# Fitting an antibody to a surface of mixed charges and rings

How does an antibody grip a surface where acids, bases and aromatic rings lie side by side? A charge that suits one neighbor can repel the next, and burying a polar group costs it its water. This is the problem posed by a largely β-stranded site on a DUF6908 domain-containing protein from Alistipes.

Target: MKKASEILRGLLALQTTKVDRSDGTYMPVHIEIIEKTDKYDHISLAHYGQQNGDAMRDPEMIIALHKESQQFIPYYYRNDYMGMEQYSVRWTNEGILLNRRLQADHTTFANRWLRNIATQQHLL

Starting antibody Fv: VH: EVQLQQSGVELVRAGSSVKMSCKASGYTFTRADINWVKQRPGQGLEWIGYNYPRKDLTTYNEKFKGKTTLTVDKSSNTAYMQLRSLTSEDSAVYFCARRYRPGGRGGMDYWGQGTTLTVSS VL: DIQMTQIPSSLSASLGDRVSISCRASQDISNQLNWYQQKPDGTIKLLIYFASSLESGVPSRFSGSGSGTDYSLTISNLEQEDIATYFCQQYLMYPKTFGGGTKLEIK

Here is the predicted structure of the unmutated complex.
């Protein structure tokens, strides 16, 4: 079973912002690098639904990939159906500030979500 | 320098519509949300909603969804708020504020100067 | 909607004093709380995010604390420039909601 970070890199390697390899069975995956720093790529990963013609994030995460170690740090979760928007990590000049419990929850969700995506989009 | 420049004072009649603007500079417009906040005289702050320009996504406070339309023009780095069916309850200062999304920035870190709206009967 | 109850609504203190402002949420907001300062001229700036983290450029005499439903902003060694209205705001759930504000005056 591939690690979530390897699945995310595999999605990025497809060099597209939309991955749809399920013949309409599953939601397309939207993926973009939204910022690059010396140490991290910050990646938006999303599924979109629809409600009354409005696009709904179901969900969106932002994930930081550490370039050197390949560790990934999910730190943003948004679900428009639940009305929820969470941040677990802030990058500052002095380093990283985090809410440990919430960041662990983000990591657990991202791991499960990326493994599901890999199955659904035939990435394994 | 990050700046949010809002359009000028509005004096309008009840029942009409108004559209105010918030021009952003000093950062990558598509990497941040533009939020709108209402402040009535002598009262607190109410969050109206935001646009996420990169995906053309809008989130409304349900209280304001029938009252407001939030849009962006990415070519001019400008956010707009339209208020319709104006009443005296809409007289307020309206702020735009950005939330920069990369790097875990959860707060509205830069605010416009506010646009004062006065609705006359 | 998550209600944010802010106490006191106004506060009068002397230069050099230490003051605290309370903010209570109607449910657990997991430290998803900001503090804002609105100066008398109407300008607003972010002071604190994640309940306790100082925004860049904010003096260290400002501090935030709390968890769950109960949060506070503390201003140590009050200065004249601290005359303002202070608002807490939760950002865990939509709609984002603010406390009613605390007007701080220096006597």
């Amino acid at each position: 079973m591939k690690k979530a970070s390897e699945i995310l890199r595999g999605l990025l390697a497809l060099q597209t912002t939309k991955v749809d390899r399920s013949d309409g069975t599953y939601m397309p995956v939207h993926i973009e690098i939204i910022e690059k720093t010396d140490k991290y790529d910050h990646i938006s990963l999303a599924h979109y639904g629809q409600q009354n013609g409005d696009a709904m994030r179901d969900p969106e995460m932002i994930i930081a990939l550490h370039k050197e170690s390949q560790q990934f740090i999910p730190y943003y979760y948004r679900n428009d159906y639940m009305g929820m928007e969470q941040y677990s990590v802030r990058w500052t000049n002095e380093g990283i500030l985090l809410n440990r419990r919430l960041q662990a929850d983000h990591t657990t969700f991202a791991n499960r979500w990326l493994r599901n995506i890999a199955t659904q989009q035939h990435l394994l | 320098e990050v700046q949010l420049q809002q359009s000028g004072v509005e004096l309008v009649r009840a029942g009409s519509s108004v559209k105010m603007s918030c021009k952003a500079s000093g950062y990558t417009f598509t990497r941040a949300d533009i939020n709108w906040v209402k402040q009535r005289p002598g009262q607190g702050l109410e969050w109206i909603g935001y646009n996420y320009p990169r995906k053309d996504l809008t989130t409304y406070n349900e209280k304001f969804k029938g009252k407001t339309t939030l849009t962006v023009d990415k070519s001019s780095n400008t956010a707009y708020m339209q208020l319709r069916s104006l009443t005296s309850e809409d007289s307020a200062v309206y702020f735009c504020a950005r939330r920069y999304r990369p790097g875990g920035r959860g707060g509205m870190d830069y605010w416009g100067q506010g646009t004062t709206l006065t609705v006359s009967s | 909607d998550i209600q944010m109850t802010q106490i006191p609504s106004s506060l009068s203190a002397s230069l050099g004093d230490r003051v605290s402002i309370s903010c209570r949420a109607s449910q657990d907001i997991s430290n998803q709380l900001n503090w804002y300062q609105q100066k008398p001229d109407g300008t607003i700036k972010l002071l604190i995010y994640f309940a306790s983290s100082l925004e860049s450029g904010v003096p260290s005499r400002f501090s935030g604390s709390g968890s769950g439903t109960d949060y506070s902003l503390t201003i140590s060694n009050l200065e004249q420039e601290d005359i303002a209205t202070y608002f807490c705001q939760q950002y865990l759930m939509y709609p984002k909601t603010f406390g009613g504000g605390t007007k701080l005056e220096i006597k």

All structures and binding effects here are computed, not measured. Numbering is sequential along each chain. Antibody residues carry the prefix VH or VL, and unprefixed residues belong to the target. Each round makes swaps in the template, the best design so far, and is compared with it.

## Round 1

What does VH G104E, an acid in place of a CDR-H3 glycine, do?

Prediction: It weakens binding greatly, so the template stays. The glycine lightly brushes Y75, Y87, V89, R90 and W91, while the variant has no reliable modelled pose. A charged side chain may be hard to accommodate among these mostly ring-bearing or nonpolar neighbors.

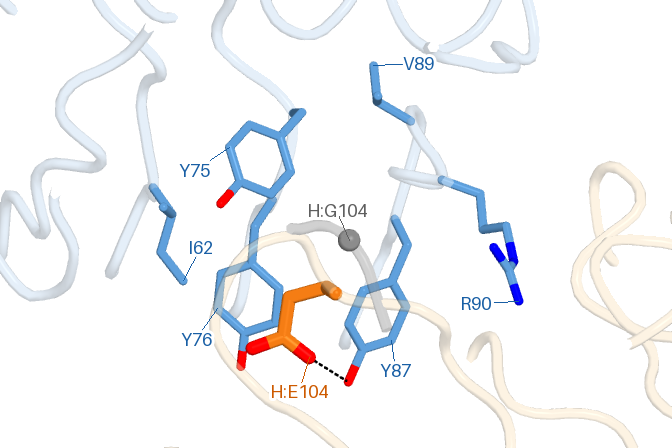
VH G104E near target Y75, Y87, V89 and R90, with the old side chain gray, the new one orange and target residues blue. The close-ups each come from a single predicted structure, whose polar contacts are dashed; the text goes by what most predictions agree on, which may be fewer bonds.

## Round 2

How does VL Y94V fare in CDR-L3?

Prediction: Binding is essentially unchanged, and the swap is not kept. Tyrosine hydrogen-bonds to R78 and E85 and rests against both, whereas valine retains only the backbone hydrogen bond with G83. New salt bridges, from VL K96 to E85 and VH K55 to E60, may compensate for the lost ring.

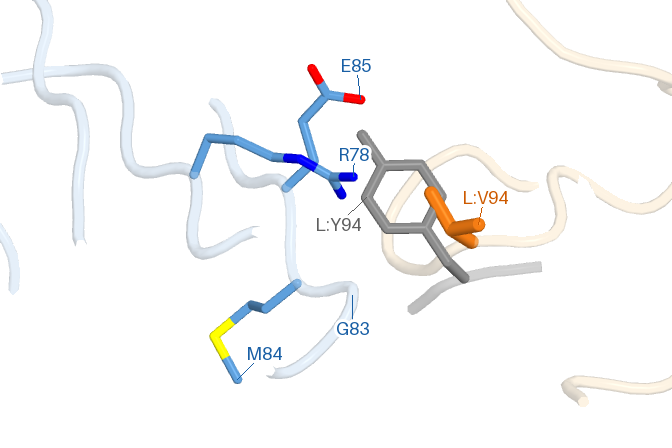
VL Y94V beside target R78, G83, M84 and E85.

## Round 3

What follows from VH L57Q/P102V, in CDR-H2 and CDR-H3?

Prediction: The pair strengthens binding and becomes the template. VH L57 lies against A55 and R57; glutamine instead hydrogen-bonds to Y48 and R57, plausibly a better match for polar neighbors. Valine preserves proline's contact with I34 and E35 and also reaches H42. Neither swap is tested alone, so the credit cannot be divided.

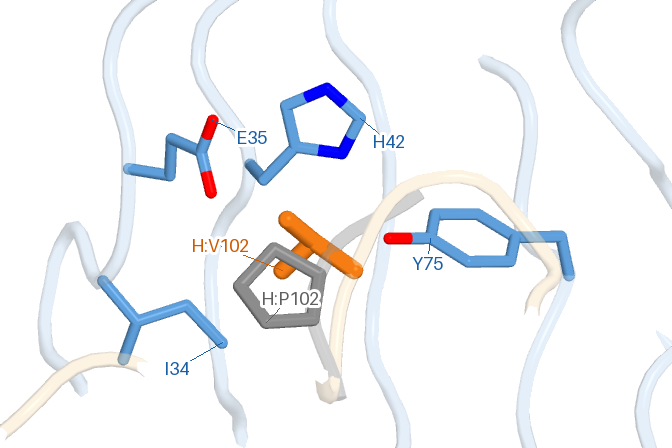
VH P102V with target I34, E35, H42 and Y75.

## Round 4

What about the conservative pair VH Y50F/R105K, in CDR-H2 and CDR-H3?

Prediction: Binding weakens, and both swaps are dropped. Without its hydroxyl, VH F50 cannot hydrogen-bond to R78 and only grazes it. The backbone hydrogen bond from VH R105 to Y87 also disappears with lysine. Either loss could matter.

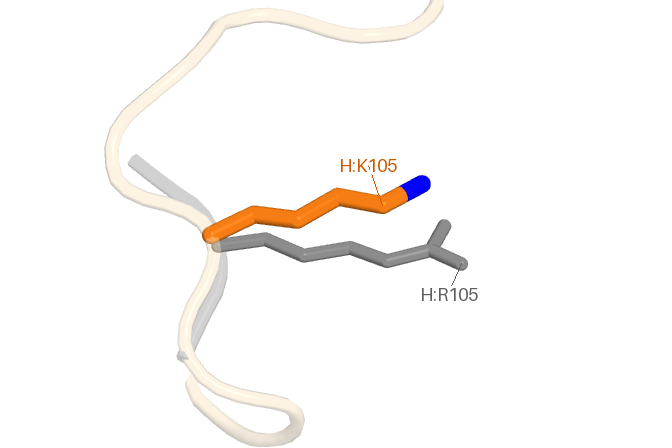
VH R105K, with no target residue close enough to be drawn.

## Round 5

How does the site take VH K55Y/G104M, in the same two loops?

Prediction: The template holds, since this pair weakens binding. Tyrosine gives up lysine's hydrogen bond to S44 to lie against H30 and Y48, and methionine presses on R90 and W91, which glycine only skims. Meanwhile VH R31 loses its salt bridge to E35. The added bulk may shift the fit, though neither swap can be singled out.

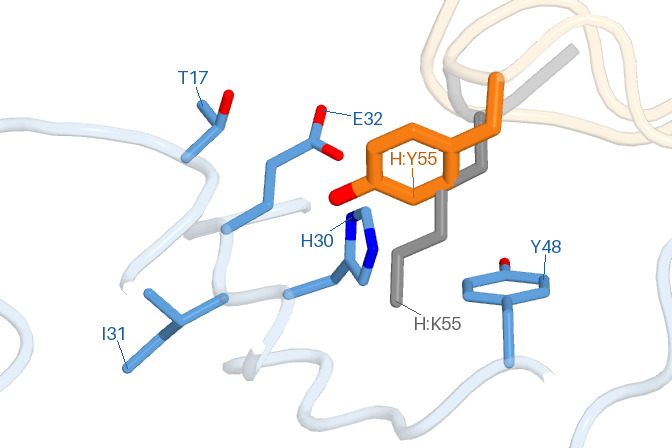
VH K55Y near target H30, E32 and Y48, with the old binder laid onto the new pose.

## Round 6

What happens with VH R105S/VL K96R, one swap in each CDR3?

Prediction: Binding weakens sharply, and the pair is discarded. In the template, the VH R105 backbone hydrogen-bonds to Y87 and VL K96 forms a salt bridge with E85. The variant's placement is too uncertain to show what becomes of either contact, or which swap is responsible.

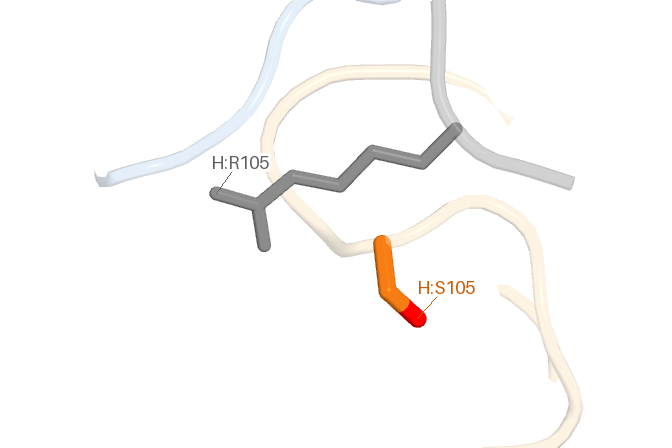
VH R105S, shown without target residues because none lies close enough.

## Round 7

What does VH K55R, one base for another in CDR-H2, bring?

Prediction: It weakens binding and is left behind. Yet arginine retains lysine's hydrogen bond to S44, adds one to Y48, and forms salt bridges with E32 and E60. These contacts do not explain the result, a reminder that more bonds need not make a better interface.

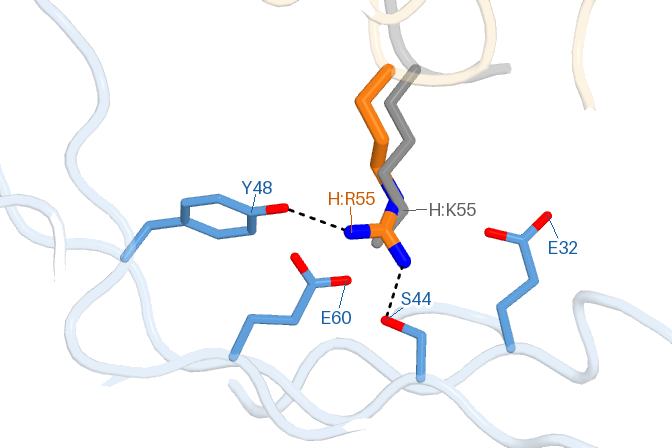
VH K55R among target E32, S44, Y48 and E60.

## Round 8

What is the effect of VH G103F, an aromatic ring in CDR-H3?

Prediction: Binding strengthens greatly, giving a new template. The glycine holds W91 through a backbone hydrogen bond. Phenylalanine keeps that bond, makes a backbone hydrogen bond to Y75, and settles against E35, T37, H42 and W91. VH R101 also gains packing against I62, Y76 and Y87. The ring probably fills a vacant hollow and helps seat the loop.

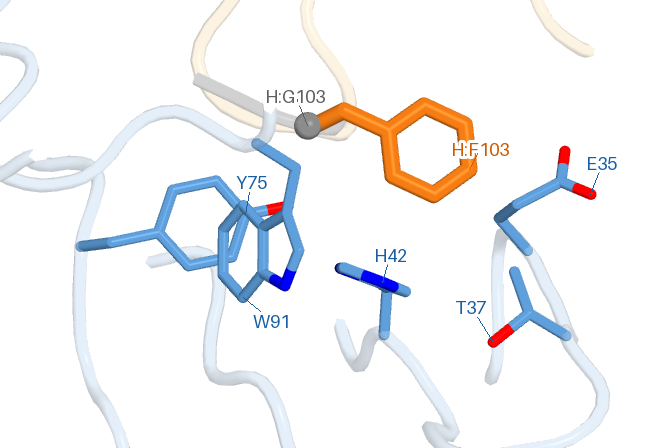
VH G103F with target E35, T37, H42, Y75 and W91.

## Round 9

And a ring one position along, VH G104W?

Prediction: This swap weakens binding severely and is rejected. Tryptophan leans on Y87, which glycine hardly meets, but the VH K55 salt bridge to E32, the VH Y100 hydrogen bond to E35 and VH R101 packing on I62 all go. Together with the glutamate and methionine variants, this suggests little room for a side chain here.

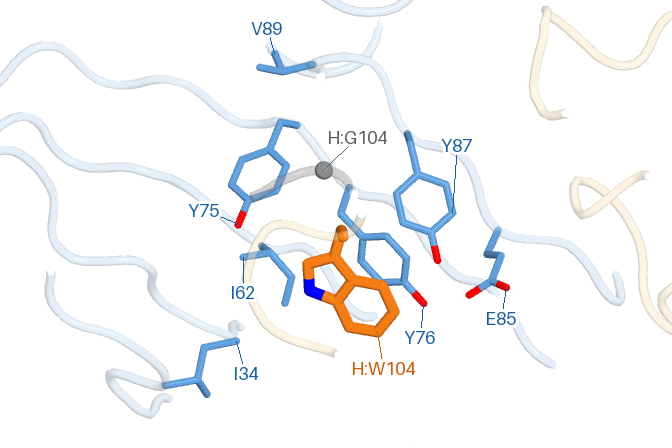
VH G104W near target I62, Y75, Y76, Y87 and V89.

## Round 10

Where does VL S30N, in CDR-L1, leave the design?

Prediction: Binding stays about level, so serine remains. It has no steady target contact, while asparagine reaches N99 with a hydrogen bond. However, VH Q57 loses its bond to Y48 and VL F50 its contact with Y87, which may cancel any benefit.

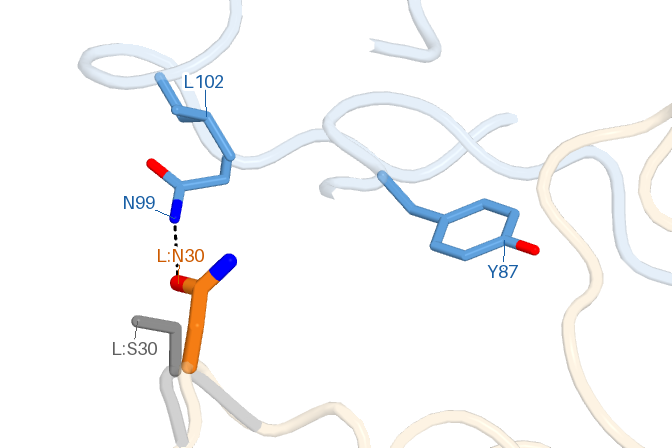
VL S30N near target Y87, N99 and L102.

## Round 11

How does VL F50I, from ring to branched chain in CDR-L2, compare?

Prediction: Isoleucine weakens binding, and phenylalanine stays. Both sit against Y87 and R90, so the contact partners do not account for the difference. A flat aromatic face may simply suit a tyrosine ring and an arginine's charged group better.

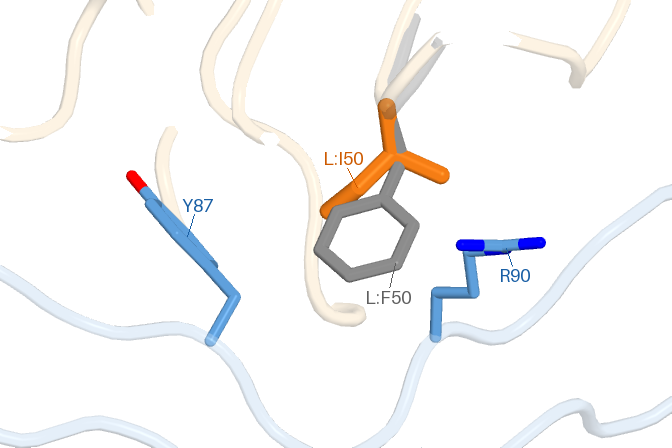
VL F50I beside target Y87 and R90.

## Round 12

What comes of VH G106F, farther along CDR-H3?

Prediction: Binding weakens markedly, leaving the template in place. The glycine only just meets Y87, and with phenylalanine no dependable complex emerges. The loop may need glycine's small size or backbone freedom here.

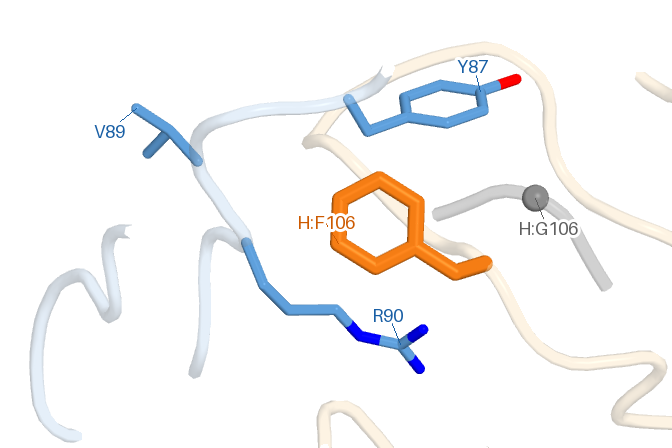
VH G106F near target Y87, V89 and R90.

## Round 13

What does VH F103L, from aromatic to aliphatic, change?

Prediction: Leucine weakens binding and is not adopted. It preserves the backbone hydrogen bonds to Y75 and W91 and still touches H42 and W91, but loses E35 and T37. With glycine also predicted to trail phenylalanine, the ring's broad coverage seems to be what counts.

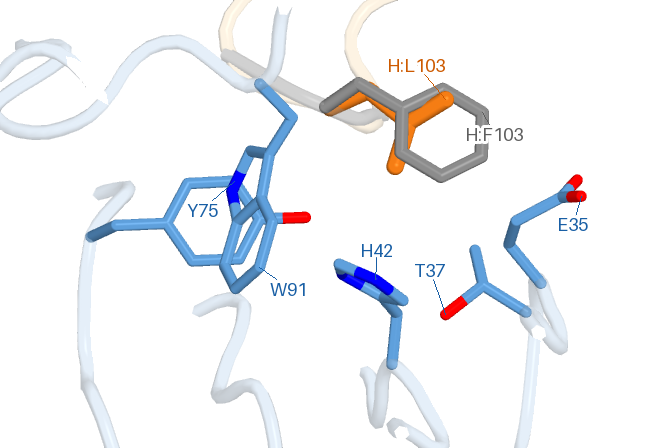
VH F103L with target E35, T37, H42, Y75 and W91.

## Round 14

How does CDR-H3 respond to VH V102I/G106Y?

Prediction: The pair weakens binding drastically and is set aside. The template's VH V102 rests on I34, E35 and H42, and VH G106 skims Y87; the variant cannot be placed with confidence. Round 12 makes the ring at VH 106 the likelier cause, while isoleucine's own effect remains unknown.

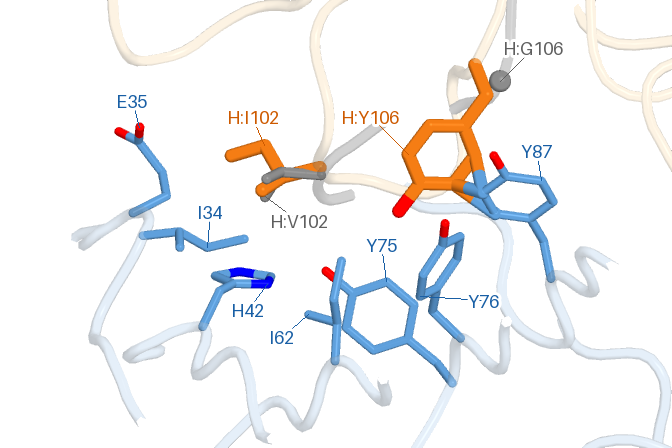
VH V102I/G106Y near target I34, E35, H42 and Y87.

## Round 15

What does an acid in CDR-L3, VL Y94D, do?

Prediction: It strengthens binding and enters the template. Aspartate replaces tyrosine's hydrogen bonds to R78 and E85 with a salt bridge to R78, and keeps the backbone bond with G83. It also sits near the like-charged E85, though VL K96 may soften that repulsion. Since valine made little difference on an earlier template, the gain probably comes from charge pairing rather than from removing the ring.

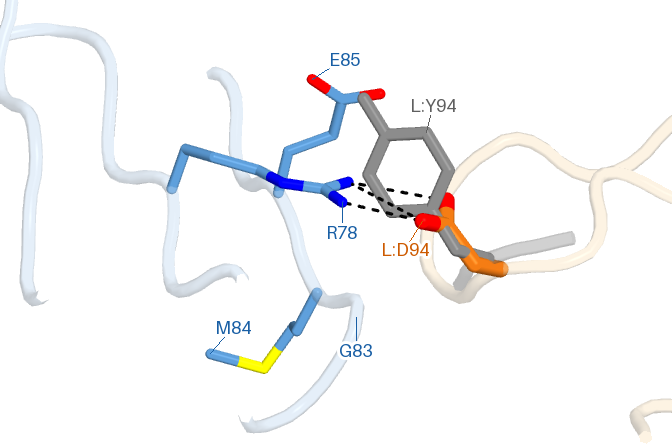
VL Y94D beside target R78, G83, M84 and E85.

## Round 16

What results from VH V102D/VL L92F, in the two CDR3 loops?

Prediction: Binding weakens substantially, and neither swap is carried forward. Aspartate loses valine's packing on I34, E35 and H42 and puts a negative charge near E35. VL F92 keeps the backbone bond with E85 but rests on Q86, where leucine rests on M84. VH R101 also loses its hydrogen bond to Y76. Repulsion from E35 is a plausible cause, but the swaps are not separated.

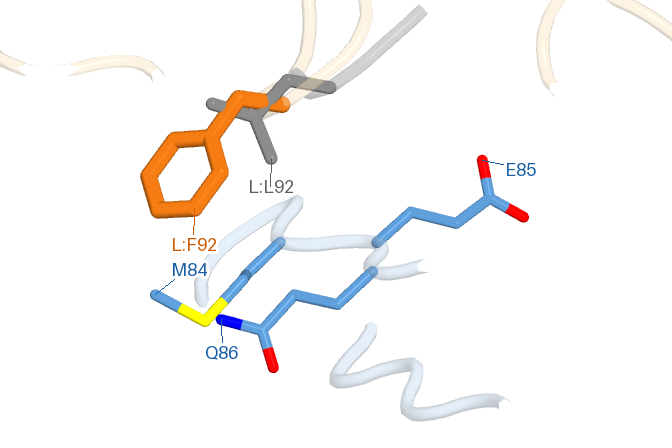
VL L92F near target M84, E85 and Q86.

## What this target wants from a binder

The best design carries VH L57Q/P102V/G103F and VL Y94D. Its modelled interface is confident, and it is predicted to bind far more strongly than the starting antibody.

Final design: VH: EVQLQQSGVELVRAGSSVKMSCKASGYTFTRADINWVKQRPGQGLEWIGYNYPRKDQTTYNEKFKGKTTLTVDKSSNTAYMQLRSLTSEDSAVYFCARRYRVFGRGGMDYWGQGTTLTVSS VL: DIQMTQIPSSLSASLGDRVSISCRASQDISNQLNWYQQKPDGTIKLLIYFASSLESGVPSRFSGSGSGTDYSLTISNLEQEDIATYFCQQYLMDPKTFGGGTKLEIK

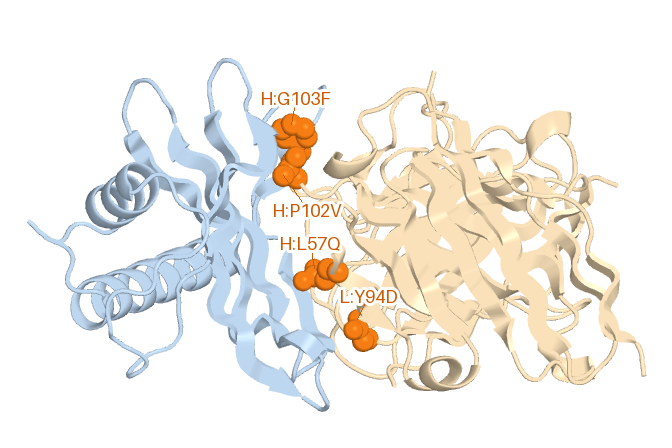
The whole final complex, with the target pale blue, the binder pale orange and side chains that differ from the start as orange spheres.

The predictions favor an aromatic ring at VH 103, against E35, T37, H42 and W91, with its backbone bonded to Y75 and W91. They also favor a small acid at VL 94 facing R78, and a ring at VL 50 against R90. Nonpolar valine at VH 102 and polar glutamine at VH 57 are supported as a pair.

Around these, basic side chains meet the target's acids in the model: VH R31 with E35, VH R54 with E32, VH K55 and VH R101 with E60, VH K65 with D54, and VH R99 and VL K96 with E85. The backbones of VL L92 and VL D94 hold E85 and G83.

The predictions argue against replacing the glycines at VH 104 and VH 106 with large side chains, and against arginine at VH 55. Less certainly, because the swaps come in pairs, they discourage an acid at VH 102 and changes to VH Y50, VH R105 or VL K96. Overall, they favor bulk where the target has room, charge where an opposite charge is near, and a CDR-H3 that keeps those glycines.